Q: What is the target, and where does the binder sit on it?

A: It is a cytochrome c from Hyphomicrobiales, possibly a single domain of the protein. The binder, a nanobody, is modelled against a largely helical surface. Every structure and outcome discussed here is computed rather than measured.

Q: The target sequence is: MRRFLLSLSTLAIIAGVAHAGPVEDREALMKERGRLMGELGKMAKGEVAFDAAATLAALQTLQANAEKGLDVDGLWPAGSQGDTEASPKIWEDNAGFKAESEKYKSVVDAAVASAPADVAGLQAAMGSMGQECAACHQTYRVKK

The starting nanobody is: EVQLVESGGGLVQAGGSLRLSCVASGITVDDSFLAWYRQPPGNERDWVATILGTYIDYADSVKGRFTVSRDNAKNTLYLQMNSLEPEDTATYYCWDFWNFIWGQGTLVTVSS

Modelled complex:
């Protein structure tokens, strides 16, 4: 008697690397900025003791984040507005949006170069960056 | 709930002075990241001044004429405006960078 053993072939599901689309990528960059500004803000407010090494590390992470943000075409491709907080002005004035992104990068670069050594230095760096955050959001963000 | 309430606007002649107030609730002005903006009639909001701790900065157009200060006991941000010009006519807003909150604004009219 030949017993036919049906072996269940294990279907190897190749889990392809699921990567985020442009909307998820730019939202992740903005969430990271908000978190890092909040972290620095706790030191600037005196809720957490000032730490020069932690300050510089957070500023350098913001700098890398700002560098990634310069890929406007990759993060904000035409047709990617959807139902998000992105203003249509980003695409209507794409050159202006790119210029604001470069200005923000420049301000963050200066903050890193200042290497804040005390709370007053941190507050000055945050003032400059925060002004650029507000300027960009006033023009290119709608609150849902 | 965070609220900012501006007051002190009004009609003033060129060369005059005015002090605006921004009374805060739900935050403490001493450890807040605040600014003054203004919106001239028919125009966009323009940055005027920023304060965070000891950091204070001004737009070039108002530097030397306007002074930001705060009174922590009254939880109030001030804008002292001296040597007012007709070009300073605008609705003035207080802004909180941490909470992304505007006040309702106070109108300043500078007549020639």
């Amino acid at each position: 008697m030949r017993r036919f053993l049906l072996s269940l072939s294990t279907l190897a599901i190749i889990a392809g690397v699921a990567h985020a689309g442009p909307v998820e990528d730019r939202e992740a960059l903005m969430k990271e900025r908000g978190r890092l500004m909040g972290e620095l803000g706790k030191m600037a407010k005196g809720e957490v003791a000032f730490d020069a090494a932690a300050t510089l590390a957070a500023l350098q992470t913001l700098q890398a984040n700002a560098e990634k943000g310069l890929d406007v075409d990759g993060l904000w491709p035409a047709g990617s507005q959807g139902d998000t907080e992105a203003s249509p002005k980003i695409w209507e004035d794409n050159a202006g949006f790119k210029a604001e992104s470069e200005k923000y990068k420049s301000v963050v670069d200066a903050a890193v170069a200042s290497a804040p050594a005390d709370v007053a230095g941190l507050q000055a760096a945050m003032g400059s960056m925060g002004q650029e955050c507000a300027a960009c959001h006033q023009t290119y963000r709608v609150k849902k | 709930e965070v609220q900012l309430v501006e007051s002190g606007g009004g009609l003033v002649q060129a060369g005059g002075s005015l002090r605006l107030s921004c009374v805060a609730s739900g935050i403490t002005v001493d450890d807040s990241f605040l600014a003054w903006y203004r919106q001239p009639p028919g125009n966009e909001r323009d940055w005027v001044a920023t304060i965070l701790g000891t950091y204070i900065d001004y737009a070039d157009s108002v530097k030397g004429r306007f002074t930001v200060s705060r009174d922590n006991a009254k939880n109030t941000l001030y804008l002292q405006m001296n040597s007012l010009e007709p070009e300073d006519t605008a609705t003035y807003y207080c802004w909180d960078f941490w909470n992304f909150i505007w006040g309702q604004g106070t109108l300043v009219t500078v007549s020639s």

Numbering each chain sequentially, rather than by an antibody scheme, what touches what?

A: The binder's Phe33 in CDR1 and Leu52, Thr54 and Tyr55 in CDR2 meet the target helix between Gln123 and Gly130. In CDR3, Phe97 lies against target Gly130, Gln131 and Ala134, Trp98 against Gly41 and Met126, and Phe100 against His137.

Q: With the binder replacements Gly53Gln, Tyr55Arg and Phe97Gln, would you call the result stronger or weaker?

A: Weaker, by prediction. The rings covering target Gln123, Ala124 and Gly127 and the patch around Gly130 give way to flexible polar chains, which may suit those flat surfaces less well. No reliable pose emerges, and the starting design stays.

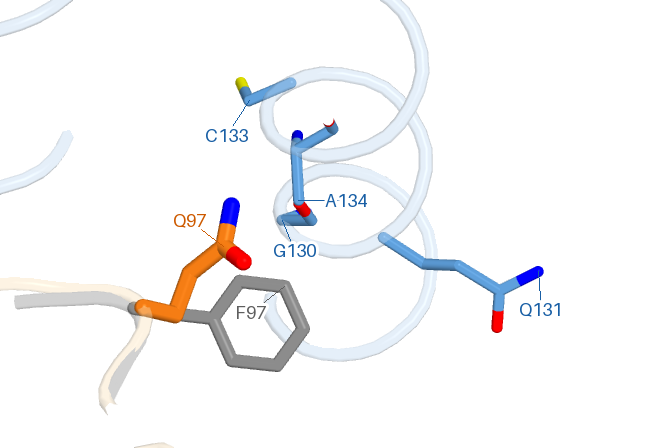
Phe97Gln laid onto the earlier pose near target Gly130, Gln131 and Ala134, with the old side chain gray, the new one orange and target residues blue. Dashes in these pictures mark polar contacts in a single prediction; only those that persist from model to model count as bonds in the text.

Q: Is binding impaired by Asp31Lys, Thr50Asp and Leu52Val?

A: Yes, predicted binding is impaired. Binder Asp31 grazes target Lys45, so lysine there might be repelled, while valine shortens the side chain resting on target Gln123. The new placement is too uncertain to confirm either idea.

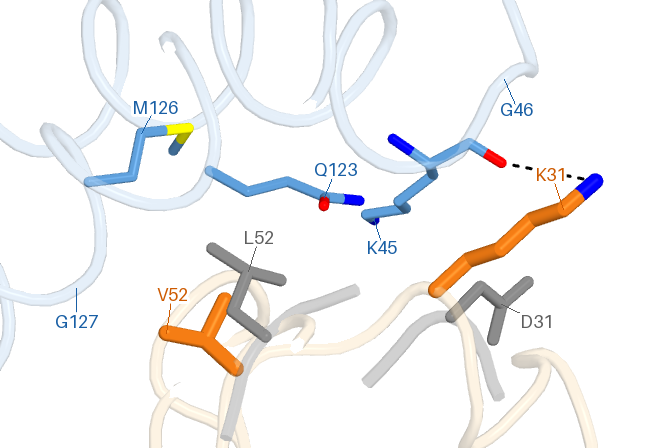
Leu52Val and Asp31Lys near target Lys45, Gln123 and Met126.

Q: Is this binder improved by Phe33Met, Leu52Ala and Tyr55Trp?

A: It appears not; modelled binding worsens. All three original residues lie along target Gln123 to Gly130. Reshaping them together may spoil that fit, though the new contacts are unresolved.

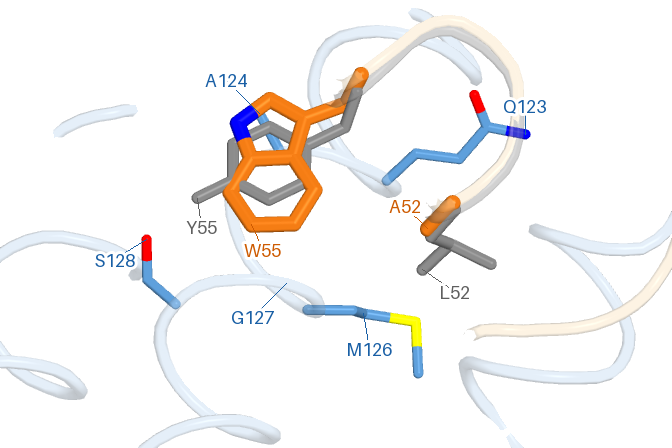
Tyr55Trp and Leu52Ala laid onto the earlier pose, near target Gln123, Ala124 and Gly127.

Q: What verdict would you give Asp31Asn, Phe33Leu and Leu52Phe?

A: Favourable; predicted binding goes up, and this becomes the best design so far. Where Leu52 meets only target Gln123, Phe52 also reaches Ala44, Lys45 and Met126, bridging two helices. Leu33 keeps target Gly127 but gives up Met126 and Gly130, and Asn31 still just brushes Lys45. The binder's unchanged Phe97 trades target Gln131 and Ala134 for the hydrophobic Met37 and Cys133. The longer reach of Phe52 is a plausible cause, but no replacement is tested alone.

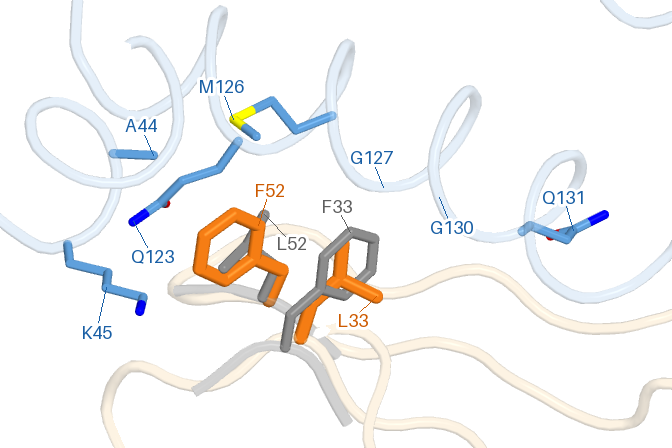
Leu52Phe and Phe33Leu near target Ala44, Lys45, Gln123, Met126 and Gly127.

Q: Carrying those three forward, does adding Asn31Trp, Leu33Ile and Gly53Ser help or hurt?

A: It hurts badly in the prediction. Binder positions 31 and 53 only skim target Lys45 and Gln123, and Leu33 rests on Gly127. Extra bulk or different branching may crowd the fit, but there is no dependable pose to show it.

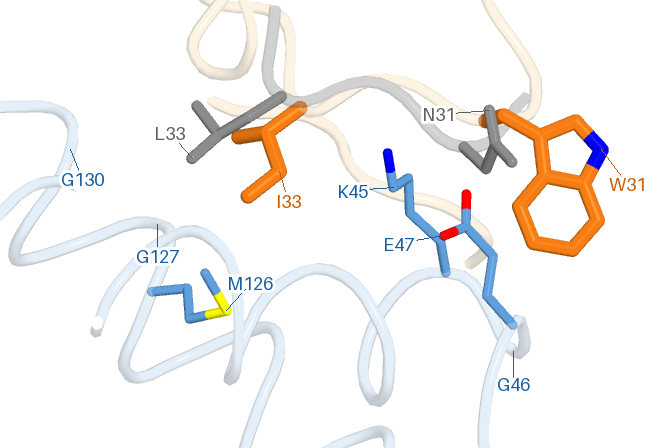
Asn31Trp and Leu33Ile near target Lys45, Met126 and Gly127.

Q: Would Asn31Asp, Leu33Ala and Gly53Ser make a stronger or weaker binder than the best design so far?

A: Much weaker, as computed, with no settled placement. Asp31 merely restores the starting residue. Alanine may be too short to cover target Gly127, and serine may restrict a loop shape that glycine allows beside target Gln123.

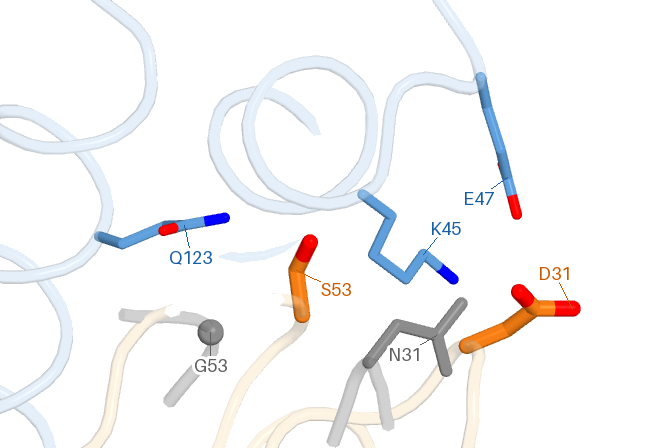
Asn31Asp and Gly53Ser near target Lys45, Glu47 and Gln123.

Q: Is binding impaired by Leu33Met, Phe52Ala and Tyr55Trp?

A: Yes, predicted binding is severely impaired. Alanine is unlikely to span two helices as Phe52 does, and tryptophan lacks the hydroxyl of Tyr55, a residue that hydrogen-bonds to target Ser128 in the best design so far. Where the new side chains sit is unclear.

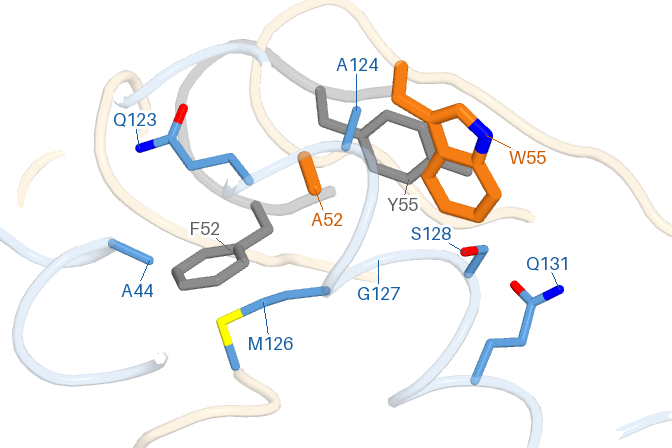
Tyr55Trp and Phe52Ala near target Ala44, Gln123, Met126 and Ser128.

Q: Is the binder improved by Phe52Ala, Gly53Asn and Tyr55Phe?

A: It appears not; computed binding worsens sharply, leaving no trustworthy pose. Position 55 keeps a ring but can no longer offer a hydroxyl to target Ser128, and the ring reaching target Ala44 and Met126 is again removed. Either loss, or that of the glycine, could matter.

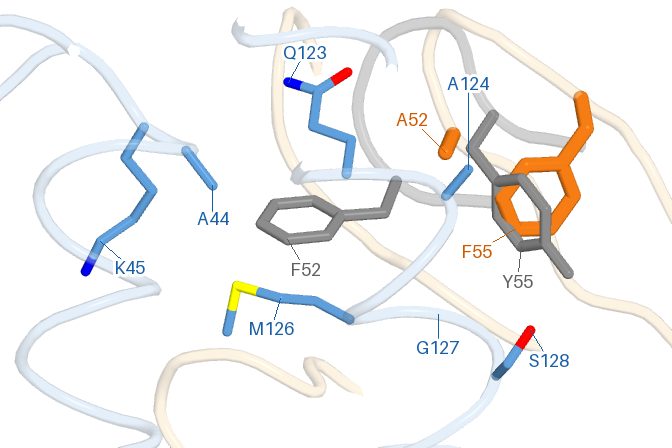
Tyr55Phe and Phe52Ala near target Ala44, Lys45, Met126 and Ser128.

Q: What is your verdict on Phe52Pro, Tyr55Met and Phe100Leu?

A: Unfavourable; predicted binding goes far down. The design removes both CDR2 rings around target Gln123 and the ring against His137. Proline may also distort the loop, although the complex is too uncertain to tell.

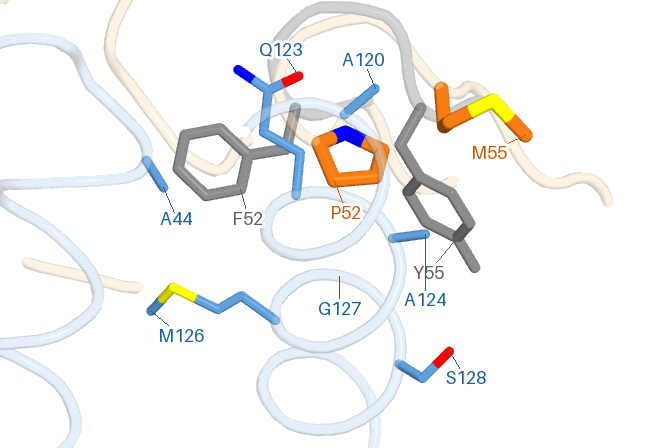
Phe52Pro and Tyr55Met laid onto the earlier pose, near target Ala44, Gln123 and Gly127.

Q: Do Asn31His, Tyr55Ser and Trp98Tyr help or hurt?

A: They are predicted to hurt greatly. Binder Trp98 spans target Gly41, Lys45 and Met126, while Tyr55 covers Gln123, Ala124 and Gly127. Smaller side chains probably fill these shallow surfaces less well, but their contacts cannot be assigned.

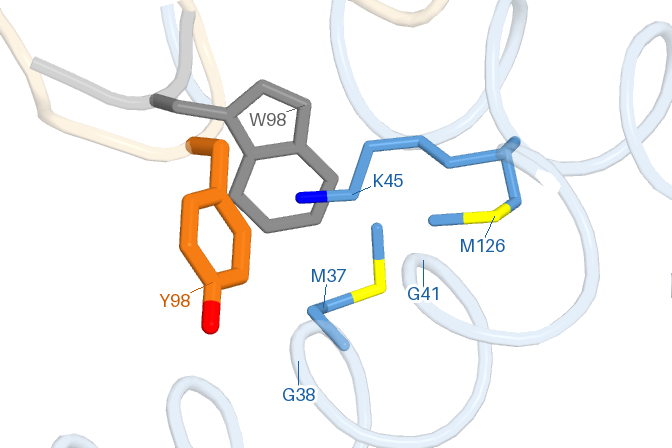
Trp98Tyr near target Met37, Gly41, Lys45 and Met126.

Q: With Thr50Ile, Phe52Lys and Phe100Met, is the result stronger or weaker?

A: Far weaker in the model, with no clear binding position. Lysine replaces the bridging ring with a positive charge that target Lys45 may repel. The design also alters a light contact with target Gly127 and Gln131 and the packing against His137, so the cause is unclear.

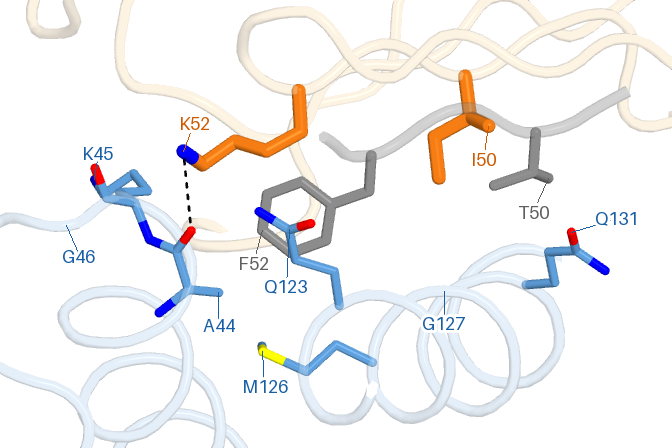
Phe52Lys and Thr50Ile near target Lys45, Gln123, Gly127 and Gln131.

Q: Is binding impaired by Leu33His, Trp95Leu and Phe97His?

A: Yes, the prediction has it impaired. His33 keeps the contact with target Gly127, but Leu95 hardly reaches Ala134, on which Trp95 rests. His97 forms a hydrogen bond to the backbone of target Gly130 in place of Phe97's packing against Met37, Gly130 and Cys133. That bond seemingly fails to repay the lost nonpolar contact.

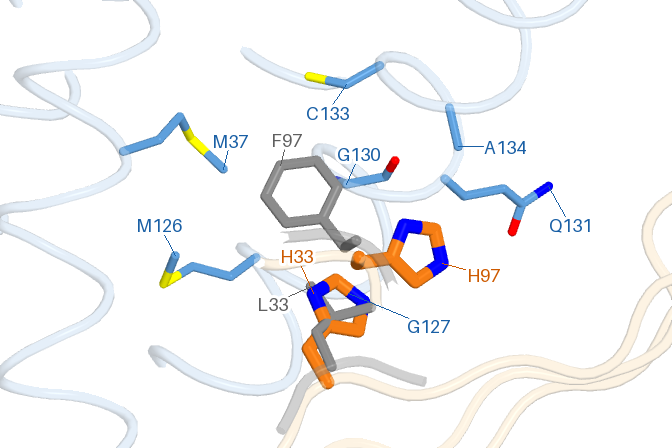
Phe97His and Leu33His near target Met37, Gly127, Gly130 and Cys133.

Q: Do Phe52Thr, Phe97Tyr and Trp98Val improve the binder?

A: It appears not; expected binding is much worse. Both large rings on target Met126 and Lys45 give way to small branched residues, and a hydroxyl is added to the ring beside target Met37. Lost hydrophobic contact is a likely reason, though no credible pose supports it.

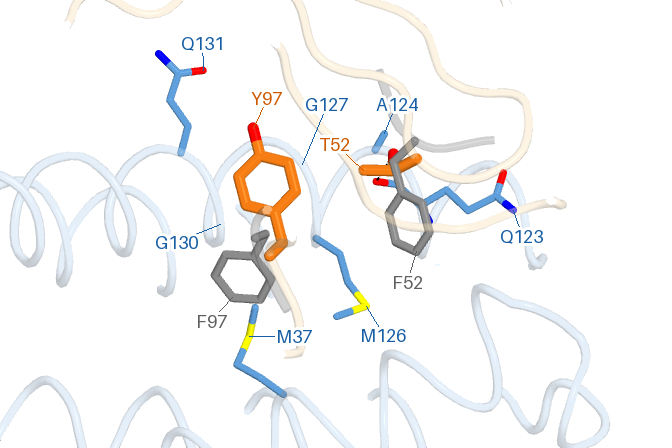
Phe52Thr and Phe97Tyr near target Met37, Gln123, Met126 and Gly130.

Q: How would you judge Gly53Ala, Tyr55Val and Phe100Tyr?

A: Unfavourable; modelled binding drops steeply, and the placement is uncertain. Valine probably cannot reproduce Tyr55's cover of target Ala124 and Gly127, and its side chain cannot hydrogen-bond to Ser128. The replacements beside target Gln123 and His137 may contribute too.

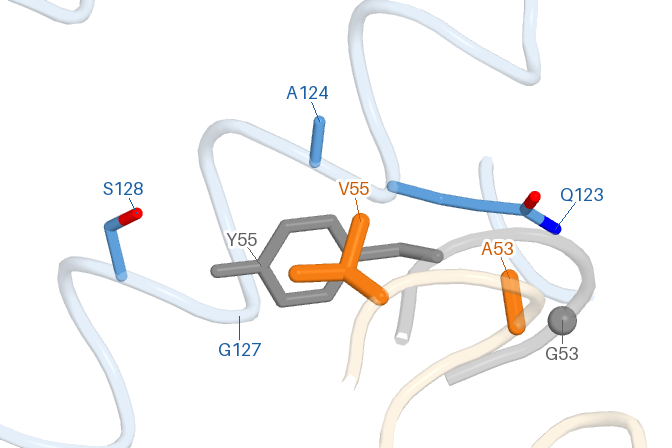
Tyr55Val and Gly53Ala near target Gln123, Ala124, Gly127 and Ser128.

Q: Do Asp57Asn, Asn99Asp and Phe100Glu help or hurt?

A: They help predicted binding, and all three are kept. Glu100 exchanges Phe100's contact with target His137 for a salt bridge to Arg141 and a backbone hydrogen bond with Lys143. Binder positions 57 and 99 previously lack steady contacts; now Asn57 brushes target Gln131, and Asp99 also makes a backbone hydrogen bond with Lys143. Binder Tyr37 gains contact with target Gln138. The acidic pair plausibly complements this basic loop, though the replacements' shares cannot be separated.

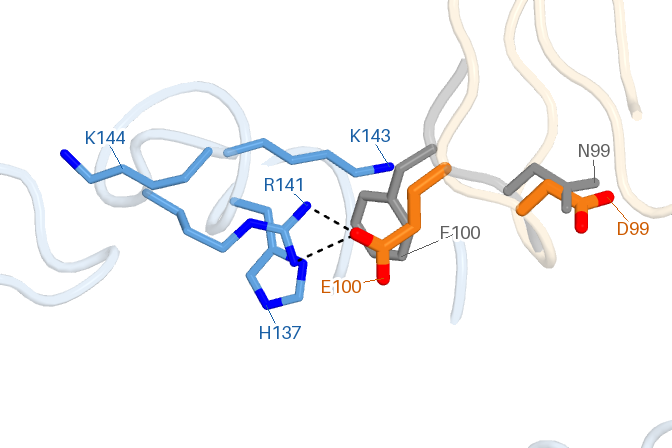
Phe100Glu and Asn99Asp near target His137, Arg141 and Lys143.

Q: Which design is best overall?

A: The one carrying Asp31Asn, Phe33Leu, Leu52Phe, Asp57Asn, Asn99Asp and Phe100Glu. It is predicted to bind far better than the start, with moderate confidence in its interface.

Its sequence is: EVQLVESGGGLVQAGGSLRLSCVASGITVDNSLLAWYRQPPGNERDWVATIFGTYINYADSVKGRFTVSRDNAKNTLYLQMNSLEPEDTATYYCWDFWDEIWGQGTLVTVSS

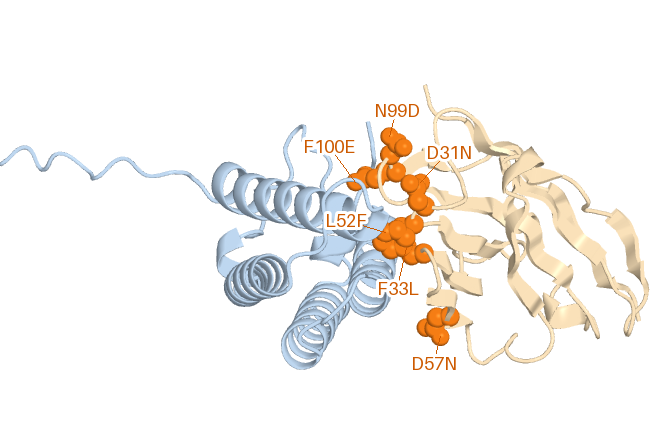
The whole final complex, with the target pale blue, the binder pale orange and side chains that differ from the start as orange spheres.

Q: What does this target want from a binder?

A: The predictions favour aromatic side chains over its helices, where glycines and alanines leave room for rings. Binder Phe52 and Trp98 bridge two helices around target Lys45 and Met126, Tyr55 covers Ala124 and Gly127, Phe97 reaches Met37 and Cys133, and Trp95 rests on Ala134.

Near the target's basic residues they favour acids: binder Asp99 and Glu100 by the loop holding Arg141 and Lys143, and framework Glu44 in a salt bridge with target Lys89.

They disfavour shrinking those central rings or making them more polar, placing lysine near target Lys45, and replacing binder Gly53 or Tyr55. Because every design changes three residues together, these preferences are inferred from combinations.